# Reading the interface of a minibinder for gp17

The target is the tail completion protein gp17 from Pigmentiphaga litoralis, or possibly one domain of it.

Target sequence: MTIEKDILTTLTAGLGAFVGDRVFVDGAPAGTQTPYVVFTQVGGATFGFLESKAPDKKNGRFQVNAWADTRLAVAPIGRLIEDVLVESPALRATVLTGVSSANNDGVDLHGTQQDFSIWFAS

Starting binder, 90 residues: SPPLPTPDELVNQLYAAYESSQQNGIRISEKRLPEVLSEMMYEWLKELRKENGLPPDEPTEEELRALRKLDEEHFKKLMKKVREYQRRQQ

Computed backbone of the complex, before any changes:
């Protein structure tokens, strides 16, 4: 299975009480009901090549965003993404950044953002 | 848009997420819950102020004292639920 499926399954299992199955790779469809979570691999390939000790392992940097109609609704989701990913036996993510606010241009959504390092088999 | 949740509803939301994650084998740490609840309560106050036409980012000292009391009360409710869940799992 792909790393994206593993991350999606993990986030859905941990945060489903807030977002149901609304976890997306790279972007959410237009009109997606809030709240939801989106993640994207950003910049991990170079780091993974240099840091890998086993040729069958890769490292990816994943940016995870949560989006909701209010800061109140998004805050618990953003805080709990870290626990869900770090405490997952399958992922054992490493935190690369603290949780920060994110903006979505021209829309009334409130977001969080946090980046993680995740090792996975290729 | 839906009405602003009450503090009891915020506790129920956070507890439901904790319980569901445990049942799915994903561990949200109970040590994280006080911080998460406190942030939810602060954001709740800001939304309440906004609904009343007040600047959300400028709570008064009186409002902050009241919030601290509510936060403490609701944290106790949350942890009672968490401990009851943990007891059922033993």
């Amino acid at each position: 299975m792909t790393i994206e499926k593993d991350i999606l399954t993990t986030l859905t299992a941990g945060l489903g009480a807030f977002v149901g199955d609304r976890v997306f790779v790279d972007g959410a469809p237009a009109g997606t009901q809030t709240p939801y979570v989106v993640f994207t691999q950003v910049g991990g390939a170079t780091f993974g090549f240099l840091e890998s000790k086993a040729p069958d392992k890769k490292n990816g940097r994943f940016q995870v965003n949560a989006w909701a109609d209010t800061r109140l609704a998004v805050a618990p989701i953003g805080r709990l993404i870290e626990d869900v990913l770090v405490e997952s036996p399958a992922l054992r993510a490493t935190v690369l950044t603290g949780v920060s606010s994110a903006n979505n241009d021209g829309v009334d959504l409130h977001g969080t953002q946090q980046d993680f390092s995740i090792w996975f088999a290729s | 848009s839906p009405p602003l949740p009450t503090p009891d509803e915020l506790v129920n939301q956070l507890y439901a997420a904790y319980e569901s994650s445990q049942q799915n084998g994903i561990r949200i740490s109970e040590k994280r819950l006080p911080e998460v609840l406190s942030e939810m309560m602060y954001e709740w106050l800001k939304e309440l102020r906004k609904e009343n036409g007040l600047p959300p980012d400028e709570p008064t000292e009186e409002e902050l004292r009241a919030l601290r009391k509510l936060d403490e009360e609701h944290f106790k409710k949350l942890m009672k639920k968490v401990r009851e869940y943990q007891r059922r799992q033993q």

The site is mainly helical. One part includes the target's Ala13, Gly14 and Phe18. The other runs from Thr70 to Val84, mixing nonpolar residues (Leu72, Pro76, Leu80) with charged ones (Arg79, Glu82, Asp83). The binder covers it with two helices and nearby loops.

All structures and changes in binding here are predictions, with nothing measured. Each candidate is compared with the parent, the best design up to that point.

## 1. Gln13Glu/Ala17Ser

Gln13Glu/Ala17Ser ranks far lower than the starting design. In the parent's first helix, Ala17 rests against the target's Phe18 and Gln13 grazes it. The candidate has no reliable placement on the target. Bringing a charge and a hydroxyl to an aromatic ring may be costly, though their effects cannot be separated.

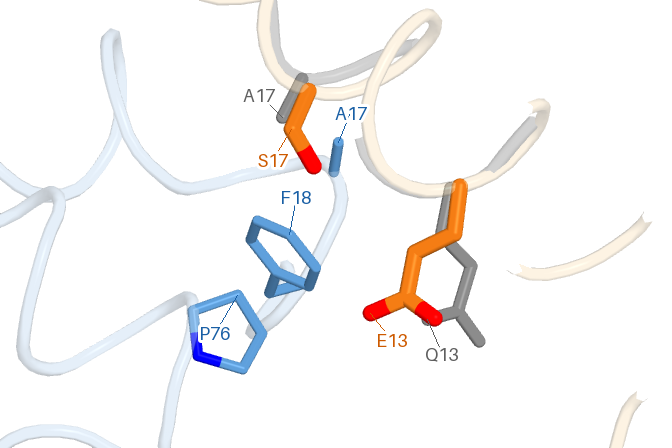
Gln13Glu/Ala17Ser laid onto the parent's pose near target Ala17, Phe18 and Pro76, with old side chains gray, new ones orange and target residues blue. In every panel, a dashed line is a polar contact in that particular model; the text goes by what most predictions agree on, which may be fewer bonds.

## 2. Asn24Met

This substitution is expected to hurt binding. Asn24, in the first helix, touches the target's Ala13 and hydrogen-bonds to its backbone. Methionine keeps the touch but loses the bond, which may explain the drop. A new contact between binder Ile26 and target Thr10 does not make up for it.

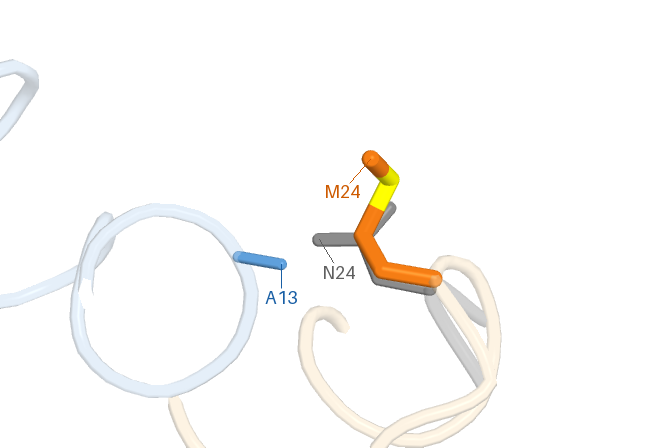
Asn24Met beside the target's Ala13.

## 3. Glu43Met/Trp44Met

With Glu43Met/Trp44Met, the design falls far down the ranking. Both second-helix residues originally lean on the target's Leu72, and Glu43 also meets Arg71. The candidate's position is too uncertain to read contacts from. Flexible methionines may be poor replacements for an acid beside arginine and a broad ring against leucine.

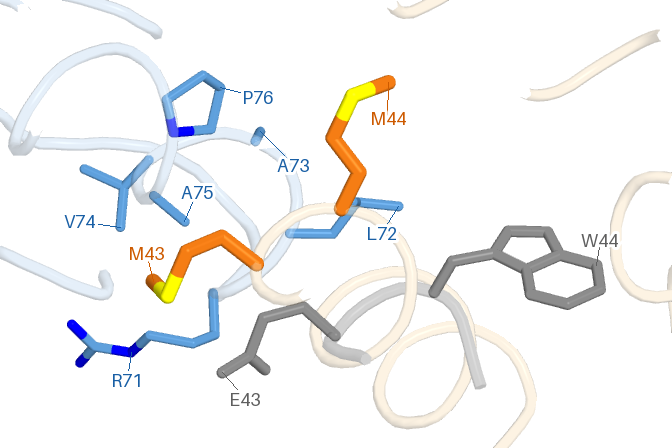
Glu43Met/Trp44Met laid onto the parent's pose, with target residues Arg71 through Pro76.

## 4. Glu43Asp

Glu43Asp alone is expected to hurt badly. Glutamate lies along the target's Arg71 and Leu72, whereas the aspartate version finds no dependable binding arrangement. The charge is unchanged and the side chain is one carbon shorter, which suggests that reach matters here.

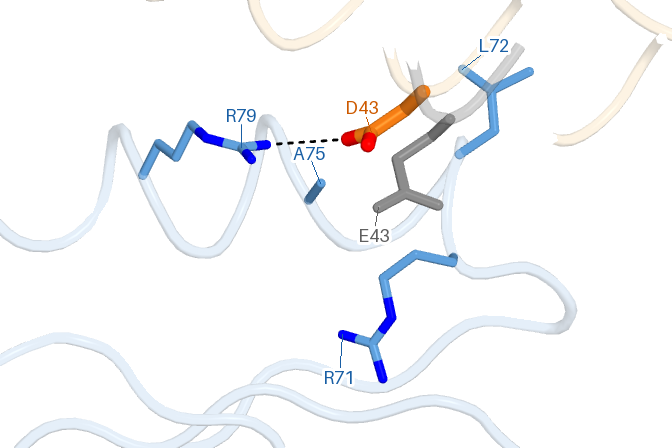
Glu43Asp with the target's Arg71, Leu72, Ala75 and Arg79.

## 5. Ala16Gln/Ser21Gln

The Ala16Gln/Ser21Gln pair ranks much lower. In the first helix, position 16 only brushes the target's Ala17, before and after. Ser21 sits against target Gly14, and glutamine adds a hydrogen bond to that backbone and a contact with Val84.

Binder Ser20 and Arg32 also gain hydrogen bonds, but Asn24 loses its bond to target Ala13, Ser29 its bond to Asp83, and Ile26 its contact with Gly14. The larger side chains may be shifting the fit.

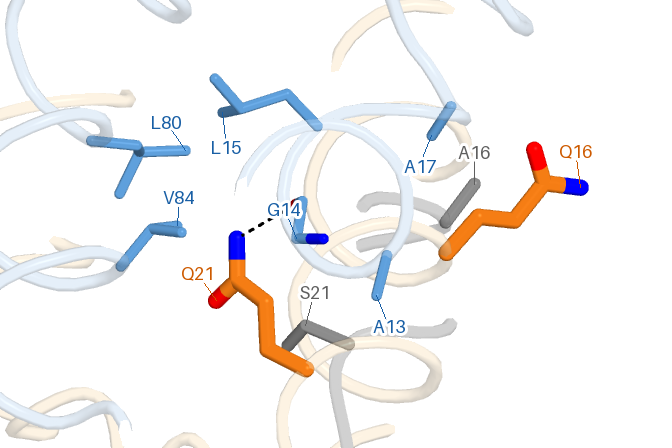
Ala16Gln/Ser21Gln near the target's Ala13, Gly14, Ala17 and Val84.

## 6. Ala17Arg/Glu39Lys

A steep drop in rank follows Ala17Arg/Glu39Lys, and no trustworthy complex emerges. The parent's Ala17 fits against the target's Phe18, where arginine may be too bulky. Glu39, in the second helix, touches target Ala75 and forms a salt bridge with Arg79, which lysine would probably repel. Either could be responsible.

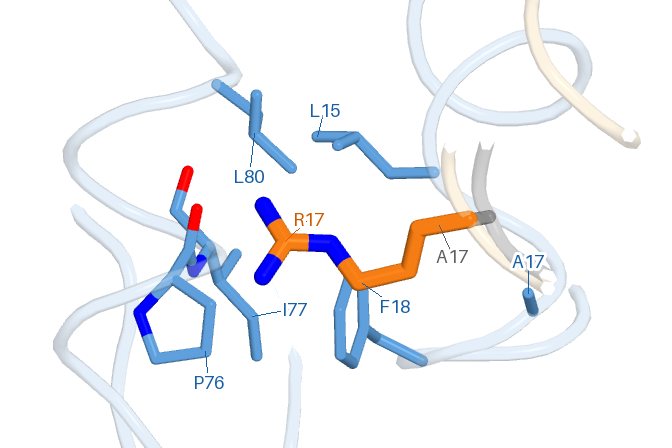
Ala17Arg laid onto the parent's pose near the target's Phe18, Pro76 and Leu80.

## 7. Arg27Lys

Arg27Lys is expected to help, and the candidate becomes the parent. This loop arginine skims the target's Asp83 and Glu87, while lysine keeps the positive charge and skims only Glu87. Elsewhere, binder Glu35 loses its salt bridge to target Arg79. These contacts do not explain the gain.

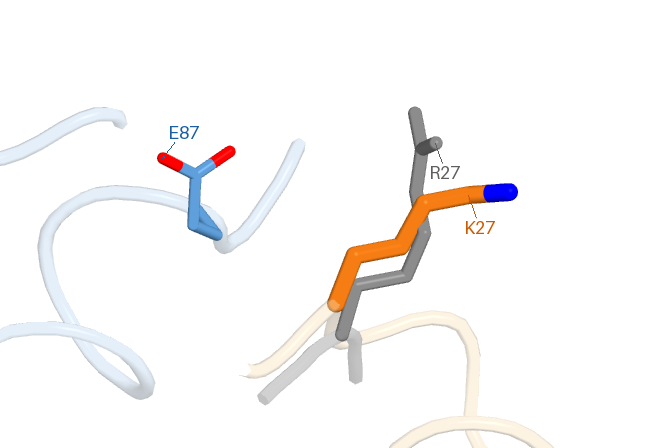
Arg27Lys beside the target's Glu87.

## 8. Ile26Leu/Met40Ile

This pair ranks far below the new parent, with no well-defined placement. Ile26 had reached from the loop to the target's Ala13 and Val84, and Met40 from the second helix to Pro76. Both replacements remain hydrophobic but branch differently, so shape may matter at one or both positions.

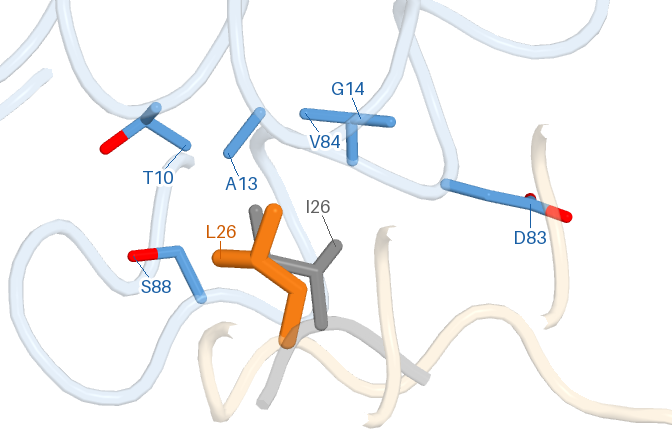
Ile26Leu near the target's Ala13, Gly14 and Val84.

## 9. Glu39Asp

Glu39Asp leaves the ranking about the same, and the parent stays. The shorter acid gives up the target's Ala75 but preserves the contact and salt bridge with Arg79. Binder Glu35 also pairs with that arginine again. At position 39, charge appears to matter more than length.

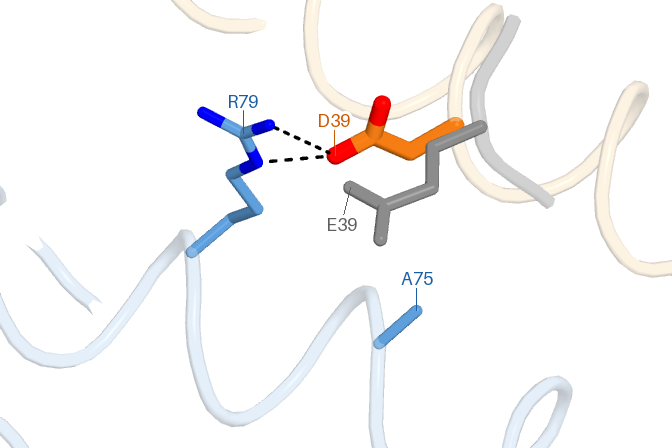
Glu39Asp with the target's Ala75 and Arg79.

## 10. Arg32Glu/Glu47Pro

Predicted binding suffers greatly with Arg32Glu/Glu47Pro, and the binder's position becomes uncertain. Arg32 had formed salt bridges with the target's Glu82 and Asp83, so glutamate would face like charges. Glu47 had touched target Leu72, and proline there could distort the second helix. Both are plausible causes.

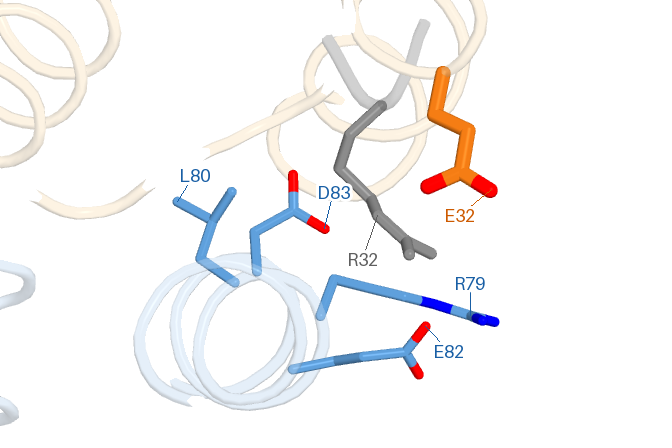
Arg32Glu laid onto the parent's pose among the target's Arg79, Leu80, Glu82 and Asp83.

## 11. Pro5Met/Asn24Ile

Pro5Met/Asn24Ile also ranks far lower, yielding no credible arrangement. The parent's Pro5, in the opening loop, lies against the target's Leu72, and methionine would make that loop more flexible. Isoleucine cannot supply Asn24's side-chain hydrogen bond to target Ala13. That echoes Asn24Met, although the proline change may contribute too.

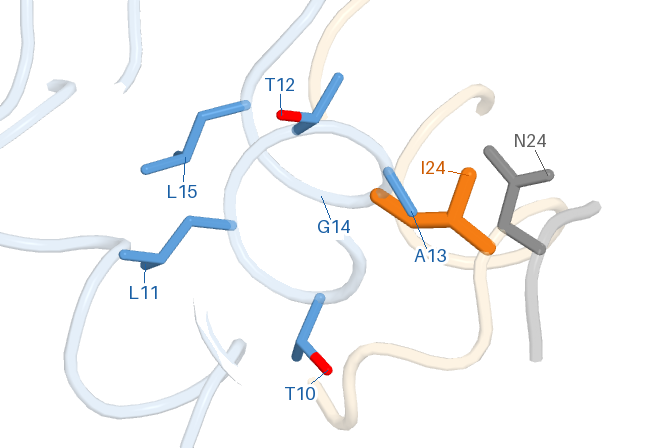
Asn24Ile laid onto the parent's pose beside target residues Thr10 through Leu15.

## 12. Lys27Met/Glu39Arg

These substitutions are expected to hurt severely, and the complex cannot be modelled reliably. Methionine removes the positive charge near the target's Glu87, while arginine replaces the acid paired with target Arg79. Both candidates with a base at position 39 fare poorly, consistent with repulsion, but each carries another substitution.

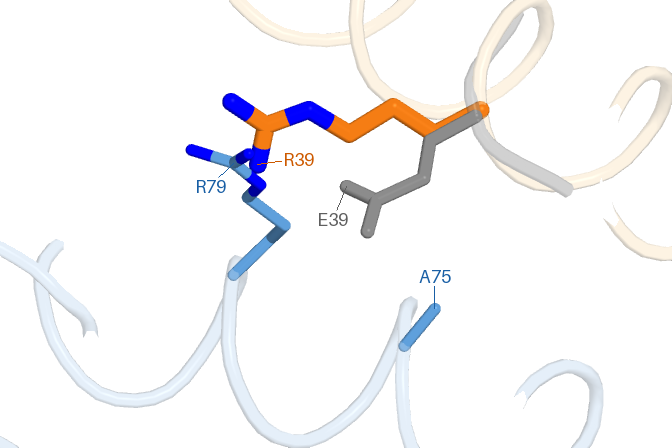
Glu39Arg laid onto the parent's pose near the target's Ala75 and Arg79.

## 13. Ile26Thr/Arg32Ala

Ile26Thr/Arg32Ala lands far below the parent, without a settled placement. Threonine offers less nonpolar surface to the target's Ala13 and Val84, and alanine cannot replace the salt bridges to Glu82 and Asp83. The loop and the adjoining helix may both lose their hold.

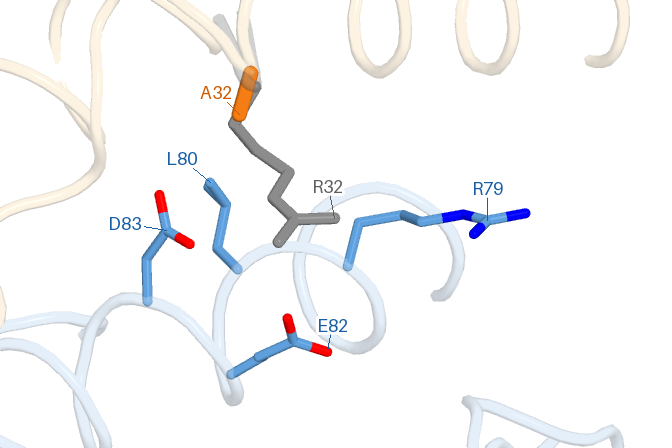
Arg32Ala laid onto the parent's pose near the target's Arg79, Glu82 and Asp83.

## 14. Ala16Met/Glu43Tyr

Ala16Met/Glu43Tyr ranks higher, and both substitutions carry forward. Tyrosine retains contact with the target's Arg71 and Leu72 and extends to Ala75. Met16, like the alanine before it, only grazes target Ala17. Binder Gln13 now rests on Phe18, and Glu35 regains its salt bridge with Arg79.

A ring covering more of this largely nonpolar patch is an appealing explanation, but the pair does not isolate it.

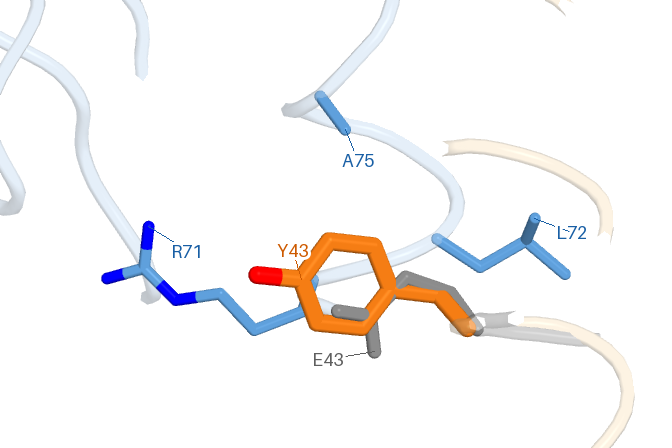
Glu43Tyr with the target's Arg71, Leu72 and Ala75.

## 15. Pro34Arg/Asp57Glu

The Pro34Arg/Asp57Glu pair is expected to help and becomes the next parent. Neither position 34 in the second helix nor position 57 in a loop touches the target steadily, before or after. Removing a helical proline could act indirectly through the binder's shape, though that is conjecture.

Binder Met16 now settles against target Ala17, and Ser20 hydrogen-bonds to the backbone of Ala13. Meanwhile, Ser21 leaves Gly14, Ile26 leaves Ala13, and Asn24 loses its hydrogen bond, which evidently is not required in every setting.

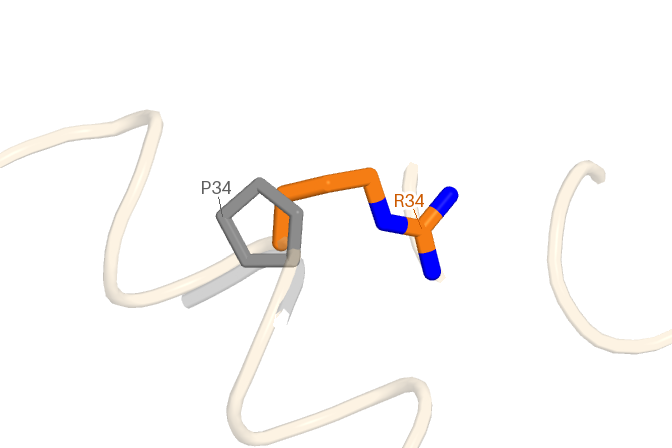
Pro34Arg, with no target residue close enough to be drawn.

## 16. Arg34Pro/Tyr43Glu

Restoring these two original residues is expected to hurt a great deal. Position 34 still has no steady target contact, while Glu43 keeps the target's Arg71 and Leu72 but loses Ala75.

The binder's Met16 and Ser20 give up their recent contacts, and Glu47 leaves Leu72. Asn24 recovers its bond to Ala13, and Ile26 returns to Ala13 and Gly14. The result supports keeping Arg34 and Tyr43 without showing which matters more.

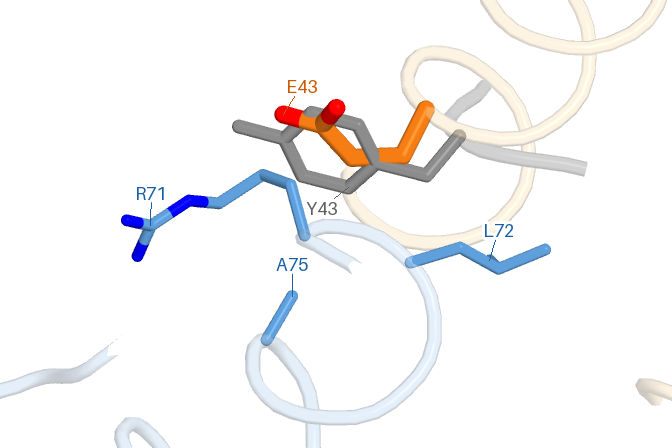
Tyr43Glu with the target's Arg71, Leu72 and Ala75.

## 17. Arg32Leu

Arg32Leu ranks lower. In this parent, arginine forms a salt bridge with the target's Asp83 and hydrogen-bonds to the backbone of Arg79. Leucine touches Arg79, Leu80 and Asp83 but can make neither polar interaction, a likely reason for the decline.

Among other shifts, binder Met40 gains target Phe18 and Glu35 pairs with Arg79, while Ile28 loses Leu80.

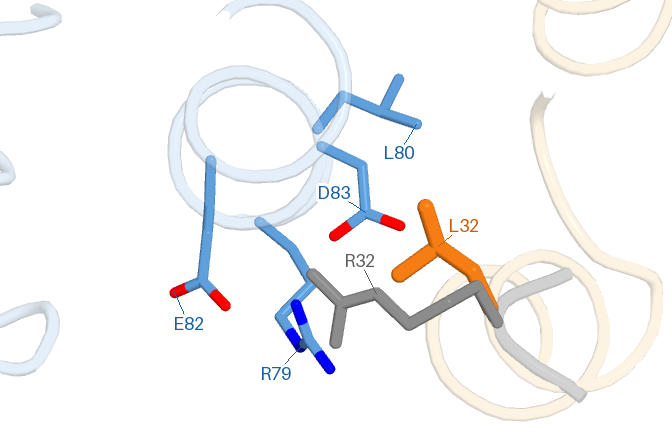
Arg32Leu among the target's Arg79, Leu80, Glu82 and Asp83.

## 18. Ile28Asn

On its own, Ile28Asn is expected to weaken binding sharply. The loop isoleucine nestles against the target's Leu80, and with asparagine the binder has no reliable position. A polar amide is probably a poor partner for leucine, suggesting that this hydrophobic contact anchors the loop.

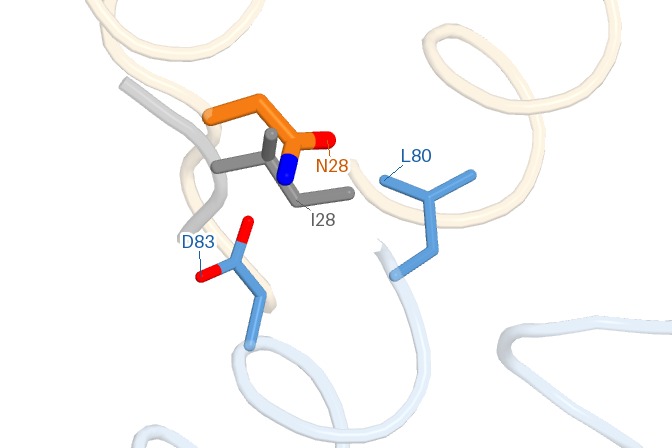
Ile28Asn beside the target's Leu80 and Asp83.

## 19. Ile26Val

The ranking drops with Ile26Val. The parent's isoleucine spans the target's Val84, Glu87 and Ser88, whereas valine retains only Glu87. Binder Met16 also loses target Ala17, and Val36 loses Leu80. Being one carbon smaller, valine seems unable to fill the same space.

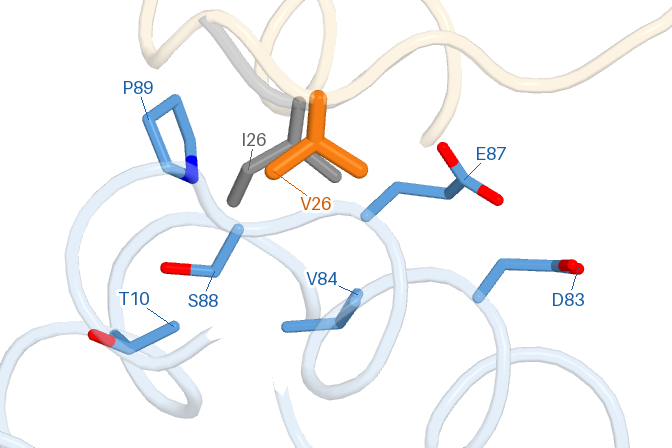
Ile26Val near the target's Val84, Glu87 and Ser88.

## The resulting design

Candidate 15 is the best overall, carrying Ala16Met/Arg27Lys/Pro34Arg/Glu43Tyr/Asp57Glu. It ranks far higher than the start, and its interface is predicted with confidence.

Final sequence: SPPLPTPDELVNQLYMAYESSQQNGIKISEKRLREVLSEMMYYWLKELRKENGLPPEEPTEEELRALRKLDEEHFKKLMKKVREYQRRQQ

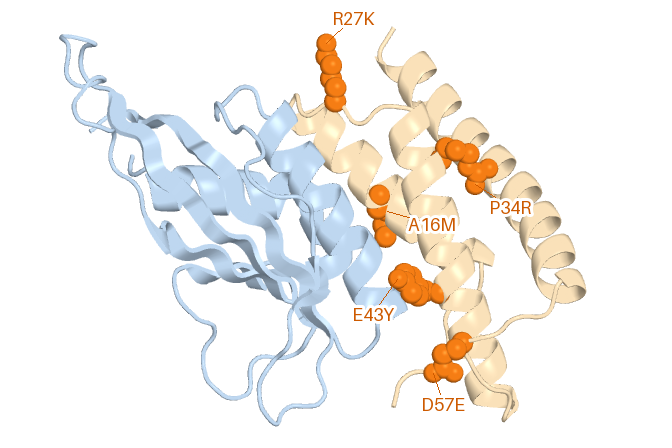
The final complex, with the target pale blue, the binder pale orange and side chains that differ from the start as orange spheres.

## What this target wants from a binder

The predictions favor well-fitted hydrophobic side chains in the binder's loop: isoleucine at 28 against target Leu80, and isoleucine at 26 against Val84. In the second helix, they favor arginine at 32 for target Asp83 and an acid of either length at 39 for Arg79. Position 43 appears to need reach across Arg71 and Leu72, with tyrosine in the best design.

The binder's Pro5, Leu10, Trp44 and Glu47 also surround target Leu72, while Val36 and Met40 cover Pro76. Ala17 meets target Phe18, and the polar Gln13 and Ser20 bond to the target's backbone. None of these is tested alone. Lys27 is favored over arginine, and Met16, Arg34 and Glu57 are favored as parts of pairs.

The predictions argue against shortening positions 26 or 43, putting a polar group at 28, or trading the polar side chains at 24 or 32 for nonpolar ones. Paired substitutions also caution against charge reversals at 32 and 39 and proline within the second helix.